Designing a nanobody against a Pedobacter DUF4440 protein

The target, a DUF4440 domain-containing protein from Pedobacter: MRRFLFVLLLFAAGQHARAQNAAAQQEIQAPVLRFFDAMAAGAEKAVAAEAAPGFSLLENGKVWNLDSLVNSVSKYKGMGITRINRLDFINTEQSGNLAWVSYYNTADLTYKGRQIIMKWLESALLIREKRQWKIKLLHSTELKPAAAAAKKNRE

The starting nanobody: QVQLVETGGGLVQAGGSLRLSCAASGSTSSLYANGWFRQAPGKEREFVATIRVDTGYTYYADSVKGRFTISRDNGKNMVYLQMHSLKPEDTAIYYCAADDDPLIFFSDDMDYWGQGTQVTVSS

Computed backbone of the complex, before any changes:
Amino acid sequence: MRRFLFVLLLFAAGQHARAQNAAAQQEIQAPVLRFFDAMAAGAEKAVAAEAAPGFSLLENGKVWNLDSLVNSVSKYKGMGITRINRLDFINTEQSGNLAWVSYYNTADLTYKGRQIIMKWLESALLIREKRQWKIKLLHSTELKPAAAAAKKNRE
Amino acid sequence: QVQLVETGGGLVQAGGSLRLSCAASGSTSSLYANGWFRQAPGKEREFVATIRVDTGYTYYADSVKGRFTISRDNGKNMVYLQMHSLKPEDTAIYYCAADDDPLIFFSDDMDYWGQGTQVTVSS
């Protein structure tokens, strides 16, 4: 009887730790989600607000700083492109004030009724300062677009 | 500055094929994407296809998927649009375009434009 209660307490402690880990992961992921929502909205100041000092984006053999990214977002806003991003997180991990995430990023781009789907495999390094997670480094690899529709719906 | 010149337009019967060419000259080393757009009479200019210079990845408007193929010869600074199974609704002036911004590749607000070449598809 005392051994059965001990096992129940260990099980309850385990479930409590999982809930805290999920909440910690969502807190780390939130800046990344807000960053891409802000890019989609053309909200330049909101994009910059999610970035740490010395922010870098690595993509296609180039290094982008925050100013270059914000300028591109500004041009993007003026063009009337509607962008919706969906992130599918793979890993979310933390060590002290450092965090890193990896995720697929799918953008649904609409322009004058035309739709294009773009996909990336990305990672982000975040730093926590004053209880806020900020993006320090983004690395983005564009994924090959799907060819003409295949019969992948068949099992 | 980048200059773009389209060739290969003409009259073709429905179901036929054409190949458009676009020669790029000038300061081309900074280009990130090349694209084809088209404008039919009385319509707004619309996206057709784009190719990423660095990856070679291609993106197409739904109306042309499976019928049109964009390609690039990096050594010659040439961009091509191979068109198959042409329809009367493909009748338009076709424009070559280019941009050096990786986030802007399928809007009609690209930095560089050719003068266009006419494609007419008869029924």

The site is a largely hydrophobic patch formed by the target's M79, I81, L109, Y111, I116 and M118. The nanobody's CDR3 covers it and extends to W64 and a helix bearing S72 and K75. CDR2 meets the target's N60 and the stretch from E142 to P145, while acidic binder residues pair with its K75, K112 and R114.

Nothing here was tested at the bench: both the structures and the effects on binding are computed. Each step makes one or two substitutions in the nanobody and is compared with the current lead, the best design up to that point. Residues are numbered sequentially along each chain, not by an antibody scheme.

Step 1 makes F105Y in CDR3, and the variant is predicted to bind worse. The phenylalanine lies against the target's I116 and M118, but the tyrosine variant cannot be placed reliably. A hydroxyl may be hard to accommodate among such nonpolar neighbors. F105 stays.

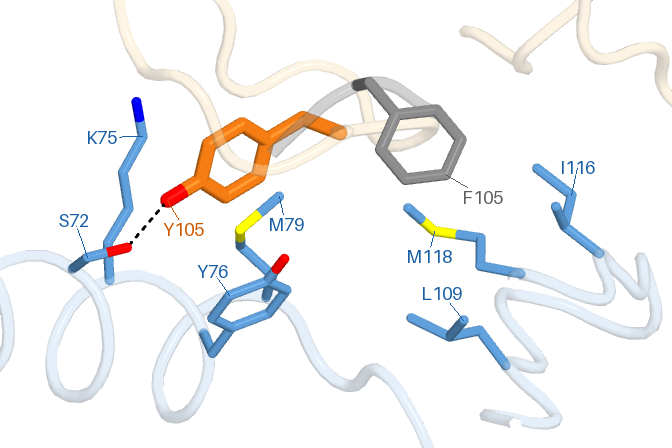
F105Y, with the old side chain in gray, the new one in orange and target residues, including L109, I116 and M118, in blue. Dashes in these pictures mark polar contacts in a single prediction; the text follows the consensus of the predictions, so the two can differ.

Step 2, D101N in CDR3, has a large positive predicted effect. The aspartate hydrogen-bonds to the target's S72, whereas the asparagine rests against that residue and bonds to its backbone. An amide can donate to a backbone carbonyl, as a carboxylate cannot, and is cheaper to bury, which may explain the gain. The binder's L103 also picks up the target's V73, though D54 loses its hydrogen bond to N60. This becomes the current lead.

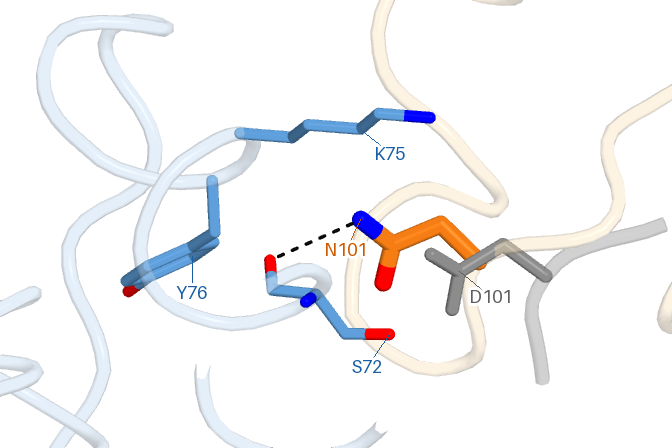
D101N beside the target's S72, K75 and Y76.

In step 3, F106L in CDR3 is predicted to bind worse. Leucine keeps the ring's contacts with the target's L109, Y111 and I116 but gives up I81 and T110. In this setting the shorter reach seems to cost more than the binder's Y32 recovers by meeting the target's K62 and W64. The lead is unchanged.

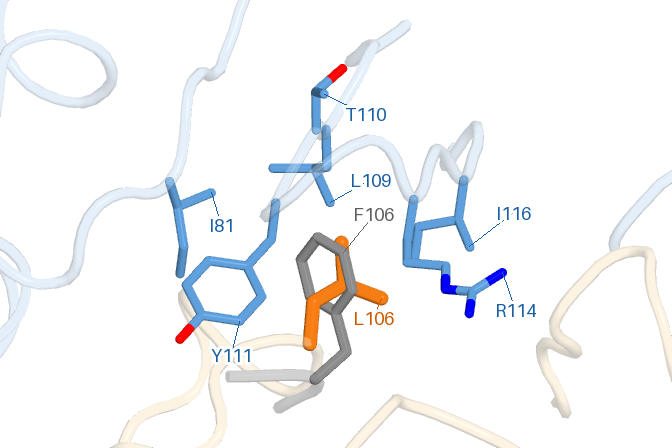
F106L among the target's I81, L109, T110, Y111 and I116.

Step 4 tries D109N in CDR3, and predicted binding is about the same. Both side chains touch the target's M79, and asparagine adds a hydrogen bond to its backbone. The same acid-to-amide exchange that helped at 101 brings no clear return here, so it is not kept.

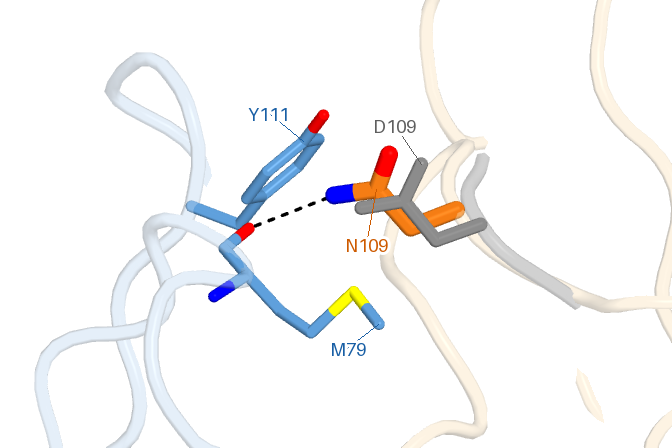
D109N with the target's M79 and Y111.

For step 5, R52S in CDR2, the predicted effect is strongly negative. Arginine lies against the target's E142 and forms a salt bridge with it. Serine has neither the length nor the charge to do that, a plausible cause, although the variant's position is too uncertain to read contacts from. R52 remains.

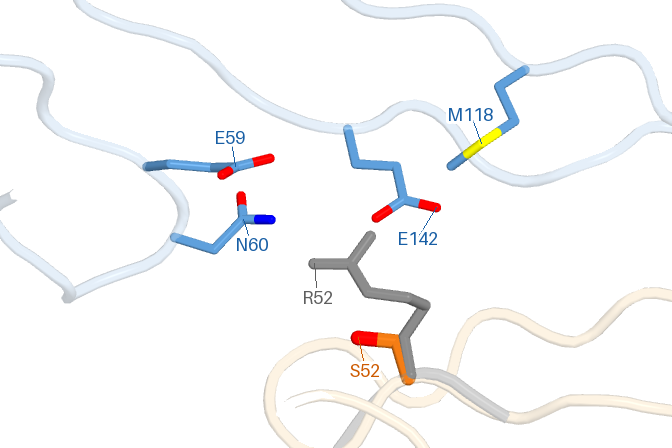
R52S laid onto the earlier design's pose, near the target's N60, M118 and E142.

Step 6 combines F106L and D109N, and the pair is predicted to bind worse. The binder's N109 still touches the target's M79, but L106 retains only I116 from the broad surface the ring covered. Since each substitution has been tried alone on this lead, the leucine is the likelier cause. Neither is kept.

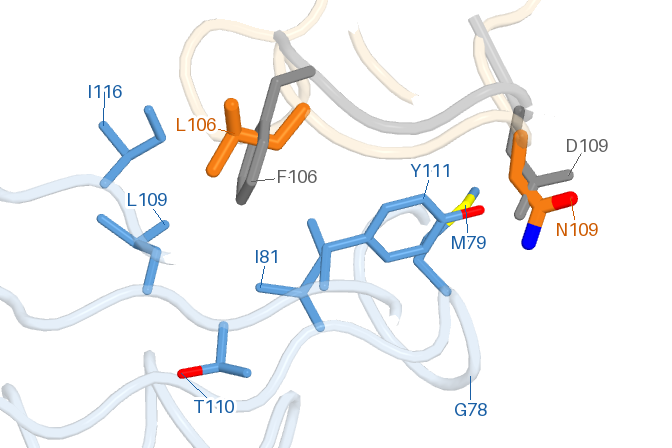
F106L and D109N with the target's M79, I81, L109, Y111 and I116.

Step 7 is R52H, and its predicted effect is negative. Histidine manages a hydrogen bond to the target's E142, but the salt bridge goes. Being shorter and mostly uncharged, it is probably a poorer partner for the carboxylate, and the lead keeps arginine.

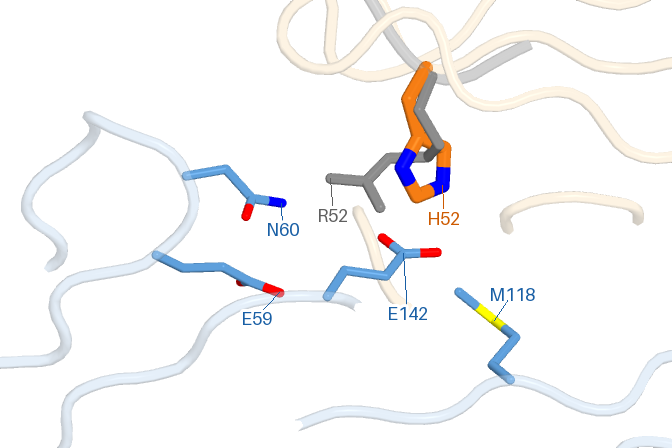
R52H near the target's E59, M118 and E142.

Step 8 pairs T55S in CDR2 with I104V in CDR3, and this design is predicted to bind better. Where threonine simply touches the target's E142, serine hydrogen-bonds to it and also reaches L143. Valine keeps the target's M79 but lets go of K75 and Y76. Meanwhile the binder's Y32 gains E59, N60 and a hydrogen bond to W64, and a few CDR3 contacts lapse. The trimmed side chains may let the loops settle differently, but neither can be credited separately. Both enter the current lead.

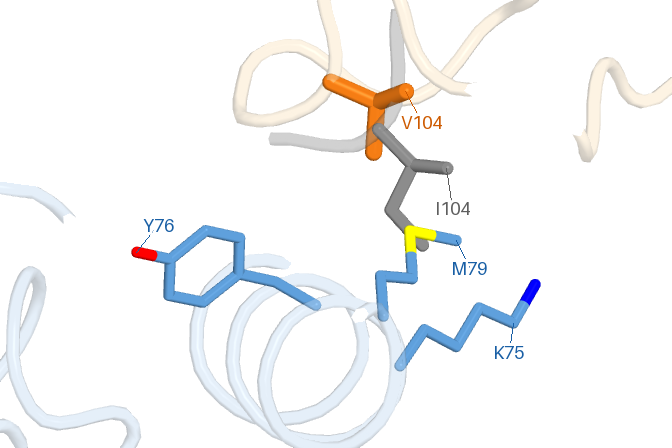
I104V beside the target's K75, Y76 and M79.

With V53T in CDR2 and F106S, step 9 is predicted to bind much worse. V53 only grazes the target's N60, while F106 now contacts L109, Y111, R114 and I116 and makes a backbone hydrogen bond to R114. No dependable arrangement emerges for the variant. Losing a large hydrophobic side chain is the obvious suspect, though it is not isolated, and both substitutions are dropped.

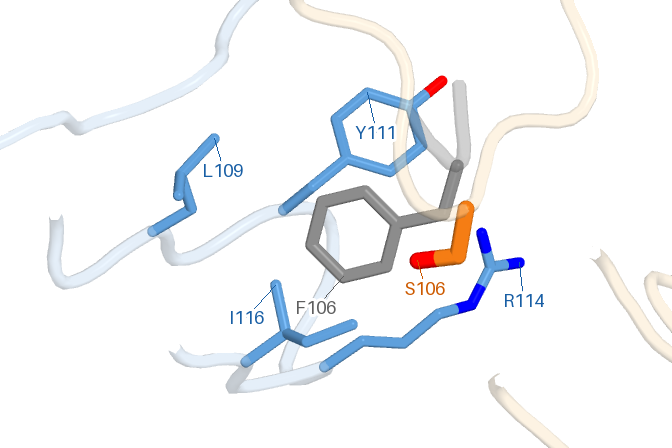
F106S superimposed on the earlier design's pose, with the target's L109, Y111, R114 and I116.

Step 10 brings D54G in CDR2 together with F106L, leaving predicted binding essentially unchanged. Glycine all but loses the aspartate's contact with the target's N60. Leucine keeps Y111 and R114, without L109, I116 or the backbone bond. These losses do not explain the level result, and the two effects could be offsetting each other. The lead stands.

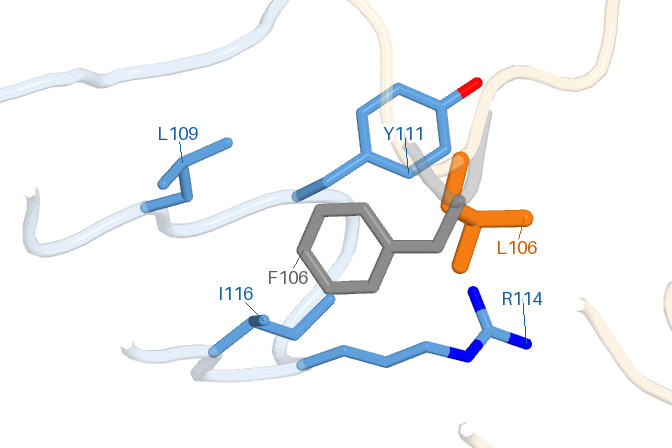
F106L against the target's L109, Y111, R114 and I116.

The predicted effect of step 11, L31D in CDR1, is negative. Either residue hydrogen-bonds to the target's N60 through its own backbone, so the contacts offer no explanation. An extra negative charge may be unwelcome on the side facing the target's E59, but that is conjecture. L31 is retained.

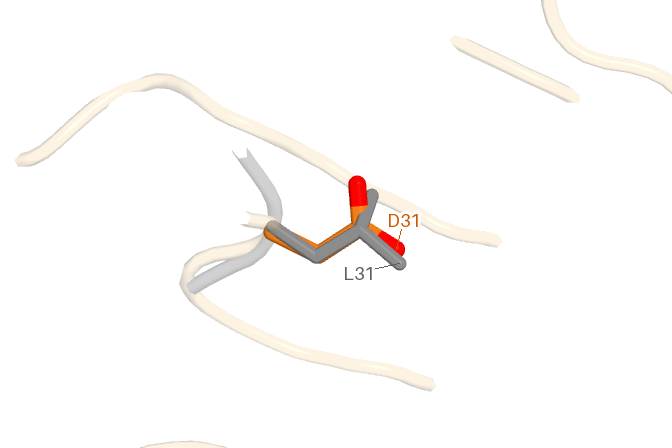
L31D, with no target residue close enough to be drawn.

Step 12 introduces A33L in CDR1 and Y57R in CDR2, and the variant is predicted to bind far worse. Position 33 makes no stable target contact either way. Arginine gives up the tyrosine's contacts with the target's I116 and K144, keeps P145, and gains M118, a hydrogen bond to the I117 backbone and a salt bridge with E142. However, the binder's L31 and Y32 lose N60, Y32 also loses E59, and the binder's D54 comes close to that like-charged glutamate. Either the added bulk or the lost ring could have shifted the loops. Both are discarded.

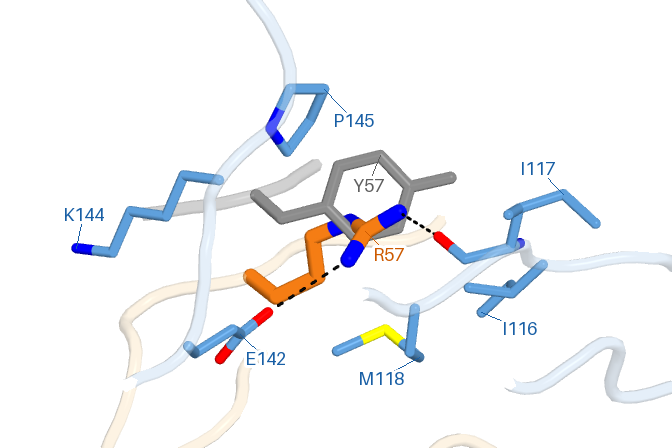
Y57R with the target's I116, I117, M118, E142, K144 and P145.

In step 13, D54G and V104G together have a negative predicted effect. G54 again only brushes the target's N60, and G104 loses M79, scarcely reaching M118 instead. The binder's N101 and D108 also lose hydrogen bonds to the target's S72 and Y111. Glycine at 104 may both remove hydrophobic surface and loosen CDR3, though it is not tested alone. The lead is unchanged.

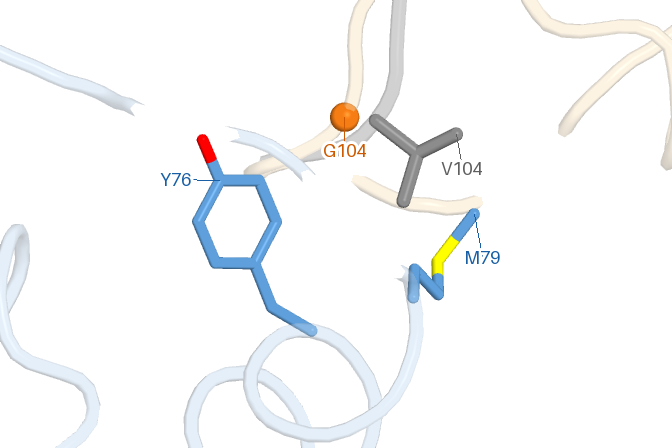
V104G next to the target's Y76 and M79.

Step 14 repeats R52S on the current lead, where it is predicted to bind worse. Serine hydrogen-bonds to the target's E142 but loses the salt bridge and the contact with M118. The penalty is milder than in step 5, yet all the replacements at 52 suggest that a neutral hydrogen bond cannot stand in for arginine, which stays.

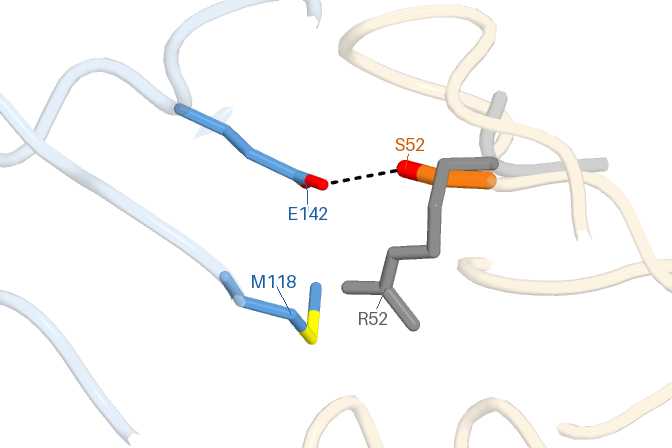
R52S with the target's M118 and E142.

Step 15, F105I, has a large negative predicted effect. Isoleucine keeps the target's M118 and trades I116 for L109. It is still hydrophobic, so the problem is probably shape. Taken with F105Y, this suggests a spot that suits a flat ring with no polar tip. The lead keeps F105.

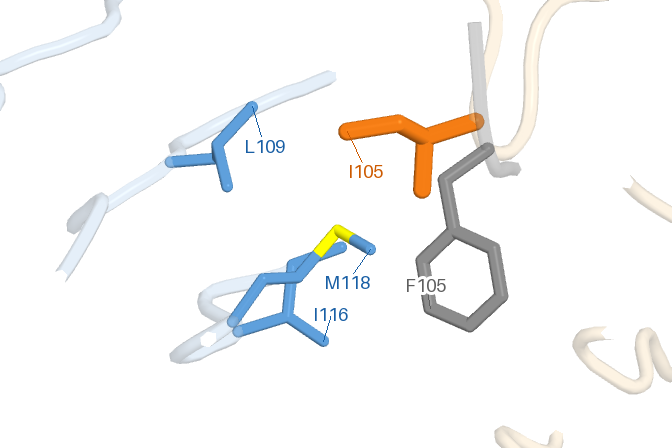
F105I among the target's L109, I116 and M118.

Step 16 makes Y57E and, in CDR3, L103V, and the design is predicted to bind much worse. In the lead, Y57 lies along the target's I116, K144 and P145, and L103 nestles among M39, S72, V73 and Y76. The variant's placement is unreliable. Glutamate could be repelled by the target's nearby E142, and valine may be too short for its recess, but the two cannot be separated. Neither is carried forward.

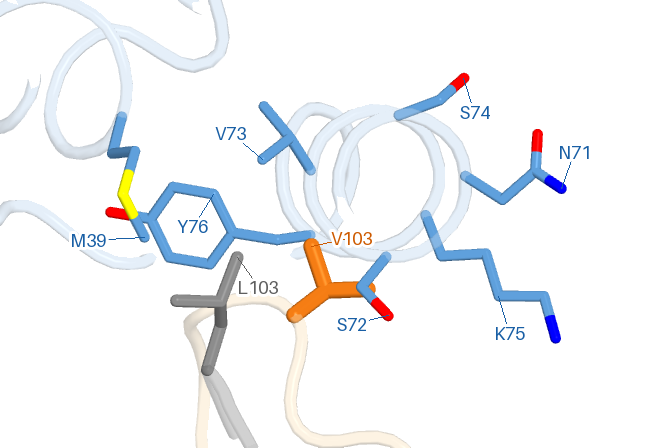
L103V laid onto the earlier design's pose, with the target's M39, S72, V73 and Y76.

Step 17 applies F106L alone to the current lead, and it is predicted to bind far better. Leucine keeps the target's L109, R114 and I116 and the backbone bond to R114, exchanging Y111 for Q115. Elsewhere the binder's Y57 gains the target's M118, L103 gains R83 and V104 gains Y76, while Y59 loses I116. This lead differs from the one in step 3 only by S55 and V104, so leucine's value evidently depends on one or both, perhaps because a slimmer CDR3 can seat more closely. Step 10 now suggests that D54G masked the benefit. This becomes the current lead.

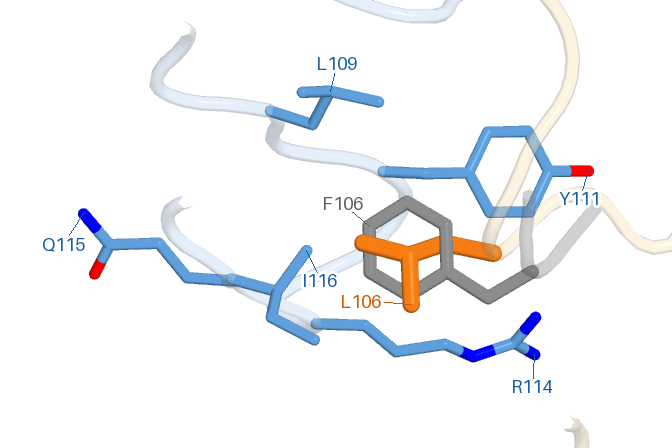
F106L with the target's L109, Y111, R114, Q115 and I116.

For step 18, S107G in CDR3, the predicted effect is strongly negative. Serine touches the target's I81, whereas glycine holds no lasting contact. Farther away, the binder's N101 loses its bond to the S72 backbone and D54 loses N60, despite some new contacts elsewhere. A more flexible loop could account for so large a cost from so small a change. S107 stays.

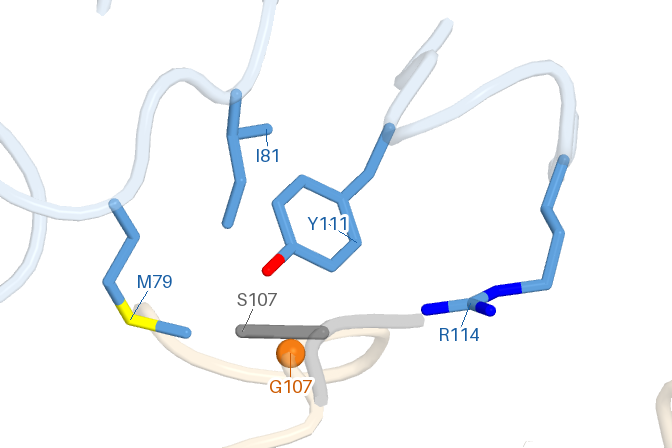
S107G near the target's M79, I81, Y111 and R114.

The best design is that of step 17, carrying T55S, D101N, I104V and F106L. It is predicted to bind far better than the start, and its interface is modelled with confidence.

Its sequence: QVQLVETGGGLVQAGGSLRLSCAASGSTSSLYANGWFRQAPGKEREFVATIRVDSGYTYYADSVKGRFTISRDNGKNMVYLQMHSLKPEDTAIYYCAADDNPLVFLSDDMDYWGQGTQVTVSS

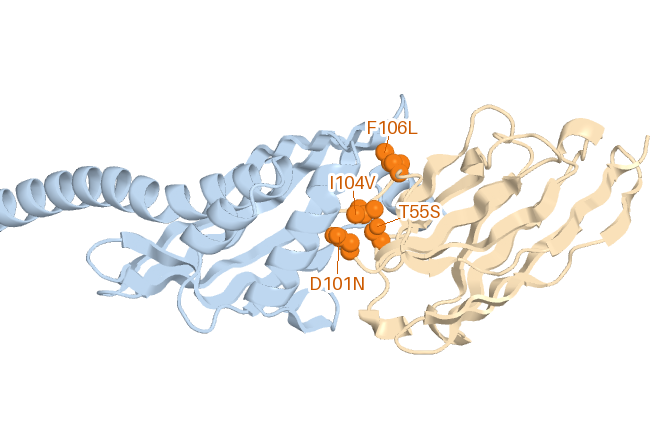
The final complex, with the target in pale blue, the nanobody in pale orange and the side chains that differ from the start as orange spheres.

For this target, the predictions favor a well-fitted hydrophobic CDR3. That means phenylalanine at binder position 105 against the target's I116 and M118, and leucine at 106 against L109, R114 and I116, provided S55 and V104 accompany it. L103 and V104 cover the helical side around Y76, although neither is tested alone. Beside them, the target's S72 backbone prefers a neutral amide at 101, and I81 a serine at 107 over glycine.

Around that core, the target's E142 is best met by arginine at 52, with S55 adding a hydrogen bond and Y57 lying over the neighboring surface. The binder's Y32 bonds to the target's E59 and W64, and its D108 and D111 pair with K112, R114 and K75, though these three positions are never varied. The predictions argue against shorter, uncharged residues at 52, tyrosine or isoleucine at 105, aspartate at 31 and glycine at 107. On the weaker evidence of paired substitutions, they also disfavor charge at 57, glycine at 54 or 104, and serine at 106.